Client: What surface does this minibinder cover?

Consultant: An arginine-rich patch of loops, helices and strands on an NAD-dependent epimerase/dehydratase domain-containing protein from Alcaligenes. The structures are predicted, and every verdict on binding is computed from them rather than measured.

Client: Here is the target: MDSRQRTLLLAGAGDLGTRTGMLARHHEWPVIGLRRHVPLDDHSGIEWVEADLSEPTSLRLKHRKITHVLYAVSPDQRSQAAYERVFLHGLENLLNELDLKALKRFVFVSSSAVYGPSTEWVDENSPTEPTQFNGRVLLEAEQLLHHRIPAQAVVIRPSGLYGPGRTQLLDRLREGRATVPDDPEHWANRLHIEDAARACWHLLRTPAPFPCYIGTDSRPYRITELYDGLADLLEVAHPERRQSNEGGKRLSNQRLLDSGFQLDWPDALQGYAQLIKDGA

And the 89-residue starting binder: MSLYEQVLTYFDDDVVEDNKEHFKRVKEIFDLIDENGKSDELLKVADEILAFLKIAFLKPEKDEDDEIDDLEINSQLDYFLKRVKKIIS

Predicted structure:
């Protein structure tokens, strides 16, 4: 078998998937993107295939030598059934349609929502105790993946994504509509979307990876510090505080950094400052 | 048909059930608008609420630190309720 053959499949070619696929194209990897609506003209070099992961007959992948997968889907509704459709049924359908003998790496984009609140640092060895259906479905999907393809599977658990096109918090702050928990132990974590894509690309290629990585920048903020810092950057009033009994968590990226990954955007206030300068 | 009933036509039953505490609050806000004459100003707020609900429940992010999680939904519903009450008073 030619060990140099490489083809990346994007299962879920939204913002993160497309950005990662473009990185792969710049390194001359063939890239196939699954999308329910194929773009008319994007000049990406990605081979688009019209498919629905929840419909196994649409996947027609058995004749393709897929060696690498990025699984970066989004549900189409905020419901348990919608999450199950894309994270459980879609995942199982894809695994059944792949030639697993050809598969070298499968990167699954999970979420830090698999962790519950904590006053301690959270790392990949911390308990996964999700409090909502999204985290519970994602954790079940991770377990399915590791059971089916333990040798190829790598999970990334990103924190809250921000970056170009992801500016709703800035809009709420500008309009005086934001509030922030009045809890000094409520931590917030961020990951710039470009670094999320670069991290996915890194994990597709990392030799001897761990099964799971947290993806977050190097500066967790107390949520009040983050919101007040953003308000200062926007030159607007600090948001009103509100009582909240939800805790936050502080995520460690040390495993990802130890693998040789370097962040371009290690500090969310700096990343947001650049977005604001660019007209966000 | 009430404004709330019109809003519900955009959402599947499982979305409403899985987010029922938020939808109880949504109903309270739209009922206030229905009960208070549906002025042009109130209907503009109703349109803004519907646009927000579509983003929150029909374009979800999977991360709890997303810009539209339960914390942010509660914050926005508080904002909209205050705005409706100010217009009514």
């Amino acid at each position: 078998m030619d060990s140099r053959q490489r083809t990346l499949l994007l299962a879920g070619a939204g913002d993160l998937g497309t950005r990662t696929g473009m990185l792969a194209r710049h390194h001359e990897w063939p890239v196939i993107g699954l999308r329910r609506h194929v773009p008319l003209d994007d000049h990406s070099g990605i081979e688009w295939v019209e498919a629905d992961l929840s419909e196994p007959t649409s996947l027609r992948l058995k004749h393709r030598k897929i060696t690498h997968v990025l699984y970066a889907v989004s549900p189409d509704q905020r419901s348990q059934a919608a999450y199950e459709r894309v994270f459980l049924h879609g995942l199982e359908n894809l695994l059944n349609e792949l030639d697993l003998k050809a598969l070298k790496r499968f990167v699954f984009v999970s979420s830090s929502a698999v962790y519950g609140p904590s006053t301690e640092w959270v790392d990949e060895n911390s308990p996964t105790e999700p409090t909502q259906f999204n985290g519970r479905v994602l954790l079940e999907a991770e377990q399915l993946l590791h059971h089916r393809i333990p040798a190829q599977a790598v999970v990334i658990r990103p924190s809250g994504l921000y970056g170009p096109g992801r500016t709703q918090l800035l809009d709420r702050l500008r309009e005086g509509r934001a509030t922030v928990p009045d809890d000094p132990e409520h931590w917030a974590n961020r990951l710039h979307i470009e670094d999320a894509a670069r991290a996915c690309w890194h994990l597709l290629r990392t030799p001897a990876p761990f099964p799971c990585y947290i993806g977050t920048d190097s500066r967790p903020y107390r949520i009040t510090e983050l919101y007040d810092g953003l308000a200062d950057l926007l030159e607007v009033a600090h948001p009103e505080r509100r009582q909240s009994n939800e805790g936050g968590k502080r995520l460690s990226n040390q495993r990802l950094l130890d693998s040789g990954f370097q962040l371009d955007w290690p500090d969310a206030l700096q990343g947001y400052a650049q977005l604001i300068k660019d007209g966000a | 048909m009430s404004l709330y009933e019109q809003v519900l036509t955009y959402f599947d039953d499982d979305v409403v059930e899985d987010n029922k505490e938020h939808f109880k609050r949504v109903k309270e806000i739209f009922d206030l608008i229905d009960e208070n004459g549906k002025s042009d100003e109130l209907l503009k707020v109703a349109d803004e609420i519907l646009a927000f609900l579509k983003i929150a429940f029909l374009k979800p992010e999977k991360d709890e630190d997303d810009e539209i999680d339960d914390l942010e939904i509660n914050s926005q519903l508080d904002y909209f309720l205050k705005r409706v009450k100010k217009i009514i008073s």

Take the binder swaps D14E+K62E. Asp14 hydrogen-bonds to target Ser79, while Lys62 touches target Val73, Phe87, Val109 and Ser111.

Consultant: The variant ranks about level, so the start stays. The binder shifts: Glu14 also reaches target Gln77, and Glu62 moves to target Arg35 and Arg36. Gains may offset losses.

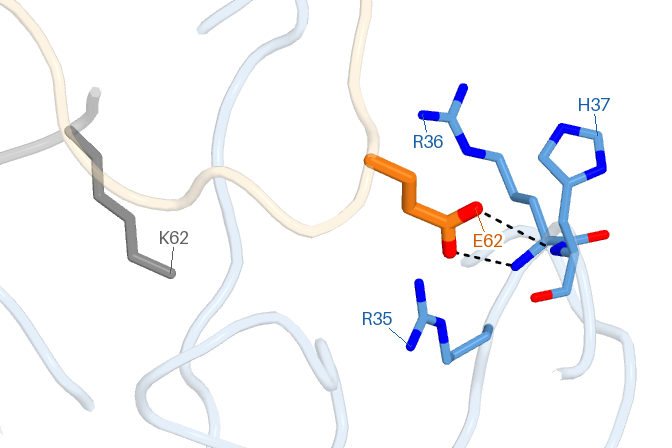
K62E near target Arg35 and Arg36, with the old side chain gray, the new one orange and target residues blue. In every panel, a dashed line is a polar contact in that particular model; the discussion ignores those that don't recur across predictions.

Client: And N74F+Y79E? Asn74 grazes target Arg242, and Tyr79 rests on target Arg177.

Consultant: That ranks far worse, with no reliable placement. Glutamate may be a poor substitute for a ring against arginine, or phenylalanine may not fit.

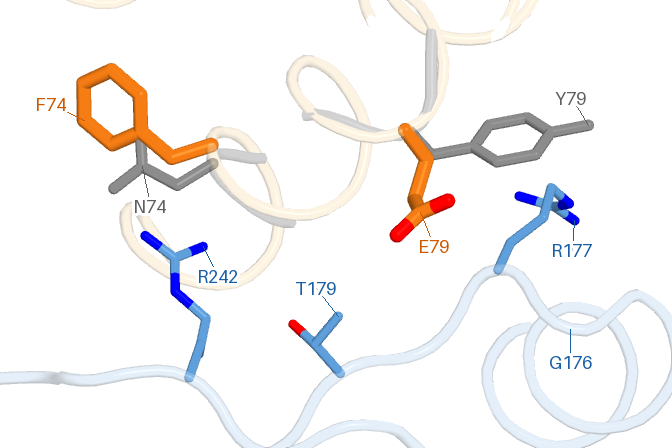
N74F+Y79E near target Arg177, Thr179 and Arg242.

Client: What about D18H+E72W? Asp18 touches target Ser79, Gln80 and Phe133; Glu72 salt-bridges target Arg172 and hydrogen-bonds to target Tyr227.

Consultant: It is a far poorer predicted binder, and its position is uncertain. Replacing two interacting carboxylates with rings probably removes useful polar bonds.

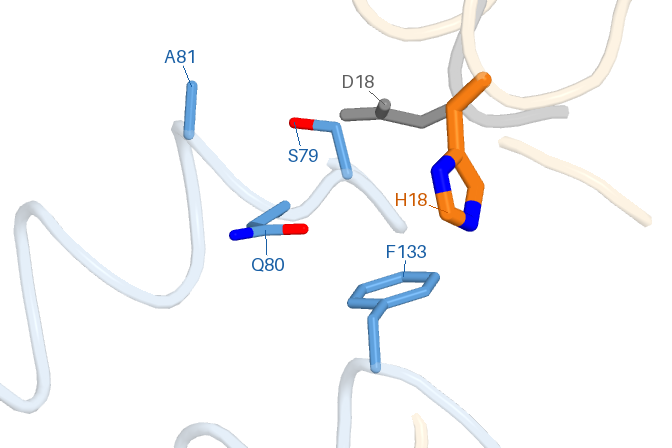
D18H beside target Ser79, Gln80 and Phe133.

Client: How does A56I+E67R fare? Ala56 brushes target Arg78; Glu67 hydrogen-bonds to the target backbone at Gln168 and Leu169.

Consultant: It scores below the start. Ile56 remains peripheral, and Arg67 finds no lasting partner, perhaps because arginine cannot accept glutamate's hydrogen bonds.

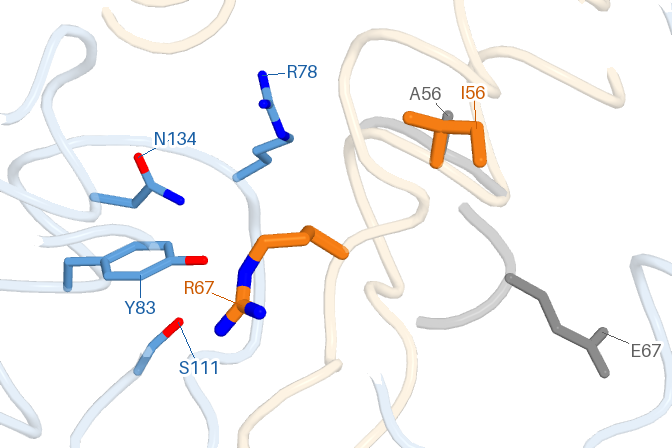
A56I+E67R with target Arg78, Tyr83, Ser111 and Asn134.

Client: Then E67N+Y79L, changing that glutamate and the tyrosine on target Arg177?

Consultant: The pair is predicted to impair binding. In a shifted pose, Asn67 bonds to target Tyr83, and Leu79 lies against target Arg177 and Thr179. These contacts may not repay the lost backbone bonds.

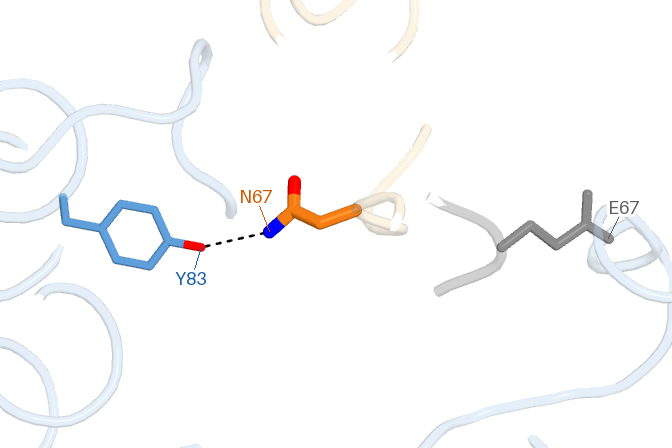
E67N beside target Tyr83.

Client: Consider V15K+N74W. Val15 sits against target Gln77, and Asn74 skims target Arg242.

Consultant: It scores far below the start and has no dependable pose. Added positive charge or tryptophan's bulk could be responsible.

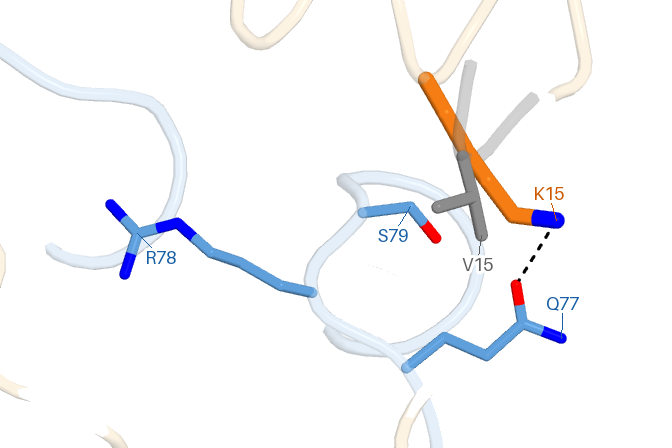
V15K near target Gln77, Arg78 and Ser79.

Client: And D12E+D18I? Asp12 hydrogen-bonds to target Gln77, and Asp18 to the backbone of target Gln80.

Consultant: This ranks far worse, leaving the binding mode unresolved. Isoleucine's side chain cannot hydrogen-bond, which may matter, though the longer Glu12 could contribute.

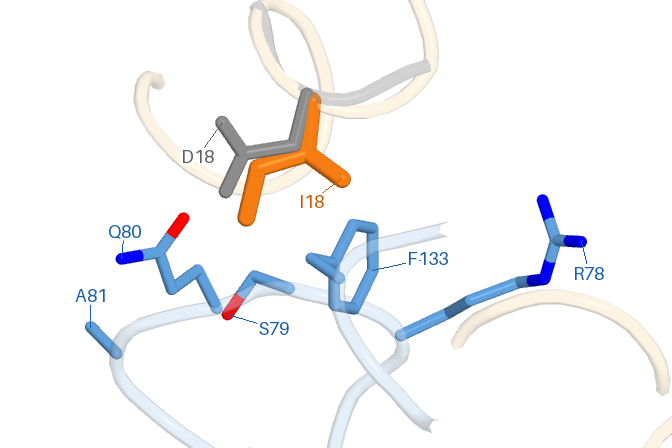
D18I near target Ser79, Gln80 and Phe133.

Client: What of L58I+S75F? Leu58 grazes target Asp76 and Gln77; Ser75 hydrogen-bonds to target Thr179.

Consultant: Predicted binding is greatly impaired, and no trustworthy pose emerges. Phenylalanine removes serine's hydroxyl and may crowd the target loop.

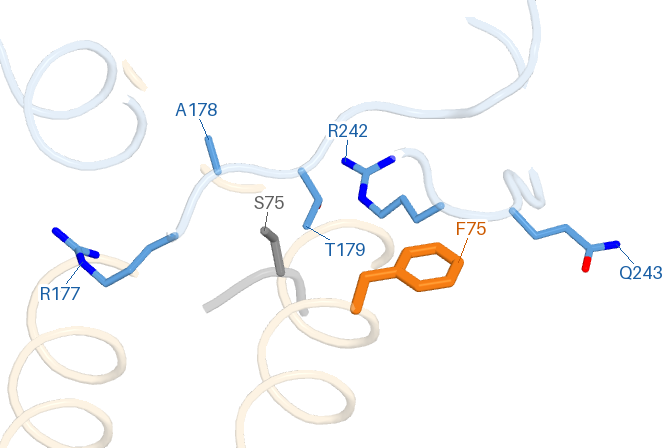
S75F near target Arg177, Ala178 and Thr179.

Client: How about F57N+E67D? Phe57 lies against target Arg78, sharing a backbone hydrogen bond; Glu67 holds target Gln168 and Leu169.

Consultant: It ranks worse. Asn57 only brushes the target, and Asp67 has no stable contact. The ring's packing, glutamate's reach or both are probably missed.

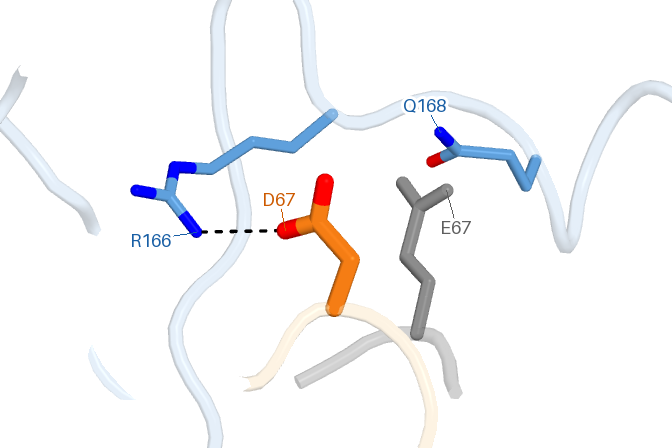
E67D with target Arg166 and Gln168.

Client: And D65S+D70R? Asp65 lightly touches the target around Ser159 and Gly160; Asp70 salt-bridges target Arg78.

Consultant: This ranks better and becomes the best design so far. Both new residues make only faint contact, but the pose shifts: binder Lys62 and Asp63 bond through their backbones to target Ser74, and Asp63 salt-bridges target Arg166. The benefit may come indirectly, from reseating this binder loop.

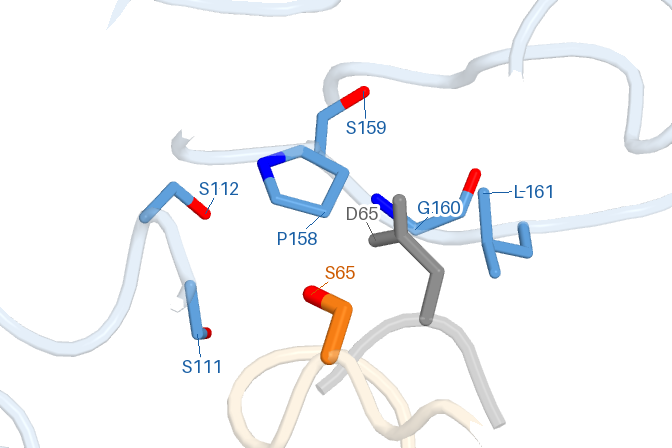
D65S near target Ser159, Gly160 and Leu161.

Client: From there, D66S+E72K? Asp66 salt-bridges target Arg78 and bonds to target Asn134; Glu72 pairs with target Arg172.

Consultant: It scores below the best design so far. Ser66 and Lys72 hardly touch the target, suggesting that its arginines favor acidic partners here.

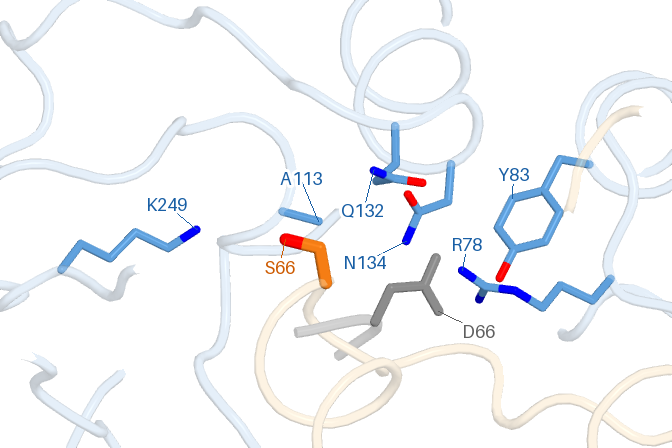
D66S near target Arg78 and Asn134.

Client: What happens with E61V+I68K? Glu61's backbone bonds to target Ser74; Ile68 nestles against target Gly160 and Arg190.

Consultant: That is a much poorer predicted binder, without a credible placement. Lysine may be repelled by target Arg190, though valine could also disturb the binder loop.

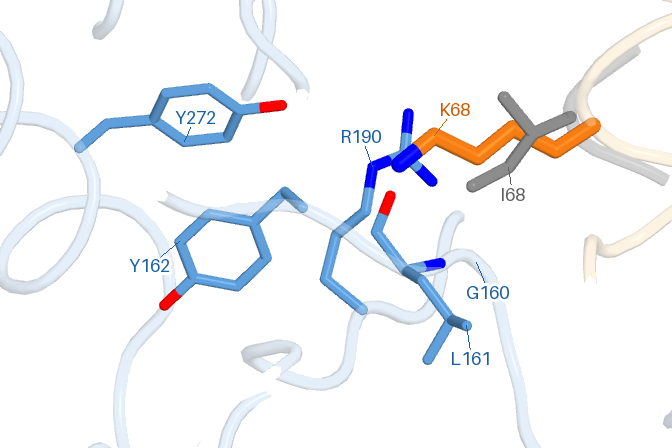
I68K near target Gly160, Leu161 and Arg190.

Client: And V15I+D69A? Val15 touches target Gln77, while Asp69 has no consistent partner.

Consultant: These are predicted to improve binding, and both carry forward. Ile15 keeps that contact, and Ala69 grazes target Arg78. Binder Glu64 gains a salt bridge to Arg78 and Ser65 engages target Gly160 and Leu161, although binder Asp12 and Asp14 lose hydrogen bonds. Removing an unpaired charge may help the acidic loop settle.

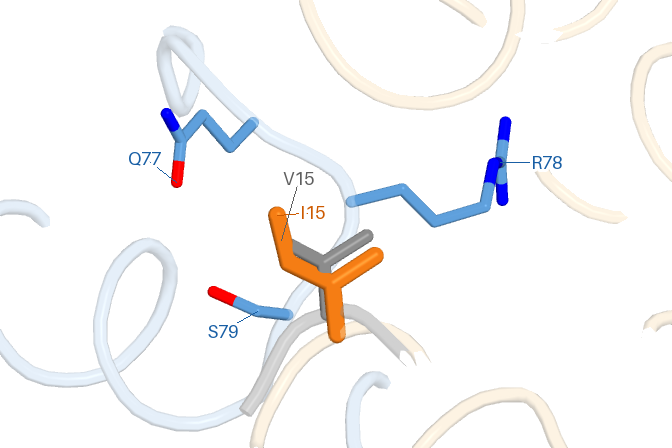
V15I beside target Gln77, Arg78 and Ser79.

Client: How does K59N+I68F compare? Lys59 skims target Asp76; Ile68 contacts target Gly160 and Arg190.

Consultant: It ranks worse than the best design so far. Both positions keep their partners, but binder Ser65 loses its hold and Glu67 loses a salt bridge to target Arg190. The larger ring may displace its neighbors.

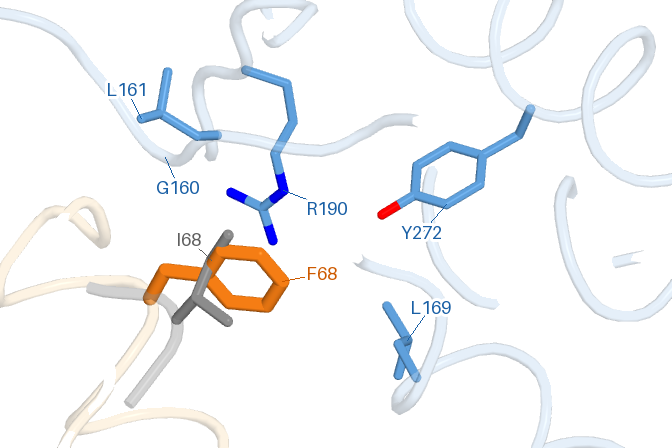
I68F near target Gly160, Leu161 and Arg190.

Client: What about D63E+E72N? Asp63 bonds to target Asp15, Leu16, Ser74 and Arg166; Glu72 pairs with target Arg172.

Consultant: The variant scores far below the best design so far and cannot be placed reliably. Glutamate may be too long for aspartate's niche, while asparagine cannot form a salt bridge.

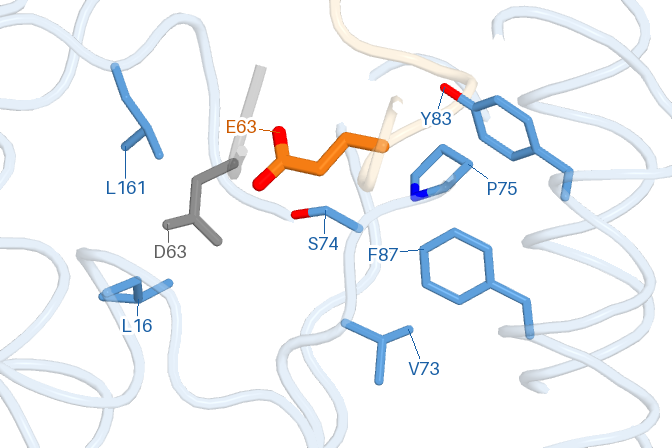
D63E near target Leu16, Ser74 and Tyr83.

Client: Then D66I+E67N? Asp66 engages target Arg78, Ala113 and Asn134; Glu67 pairs with target Arg190.

Consultant: It ranks far worse. Ile66 rests on target Tyr83 and Asn134, and Asn67 bonds to target Ser112. Both salt bridges disappear, which probably outweighs those contacts.

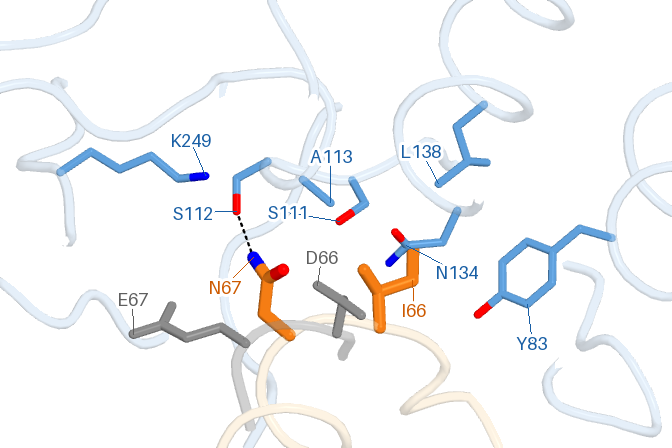
D66I+E67N with target Tyr83, Ser112 and Asn134.

Client: And D18Y+R70V? Asp18 bonds to the backbone of target Gln80; Arg70 now salt-bridges target Glu246.

Consultant: They are predicted to impair binding greatly. Tyr18 spreads across more target residues, including Tyr83 and Asn134, while Val70 merely grazes target Arg78. Broader contact apparently cannot replace the lost polar bonds.

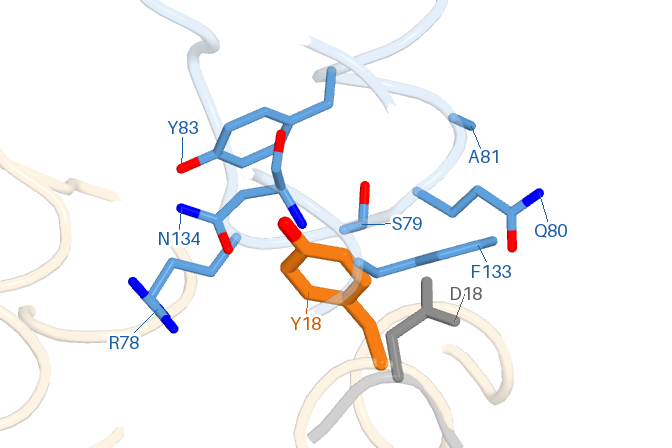
D18Y among target Gln80, Tyr83, Phe133 and Asn134.

Client: Which design ranks best overall?

Consultant: The one carrying V15I+D65S+D69A+D70R, a far better predicted binder than the start, with a confidently modelled interface: MSLYEQVLTYFDDDIVEDNKEHFKRVKEIFDLIDENGKSDELLKVADEILAFLKIAFLKPEKDESDEIARLEINSQLDYFLKRVKKIIS

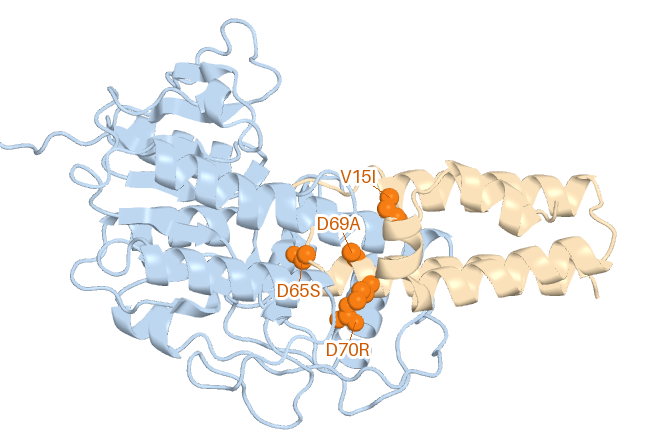
The final complex, with the target pale blue, the binder pale orange and the side chains of V15I+D65S+D69A+D70R as orange spheres.

Client: So what does this target want from a binder?

Consultant: The predictions favor acids placed against its arginines: binder Asp63 with target Arg166, Glu64 and Asp66 with target Arg78, Glu67 with target Arg190, and Glu72 with target Arg172. Binder Arg70 and Lys82 complement target Glu246 and Glu240.

They also favor small hydrogen-bonding side chains at binder Asp18, Ser65 and Ser75, and neutral alanine at 69. Binder Ile15 and Ile68 supply branched hydrophobic packing, while Phe57 and Tyr79 set aromatic residues against target arginines.

Because the swaps come in pairs, individual effects remain inferences. Still, the predictions argue against bulky residues at binder positions 18, 74 and 75, lysine or phenylalanine at 68, lengthening Asp63, shortening Glu67, and removing the negative charge at 66, 67 or 72.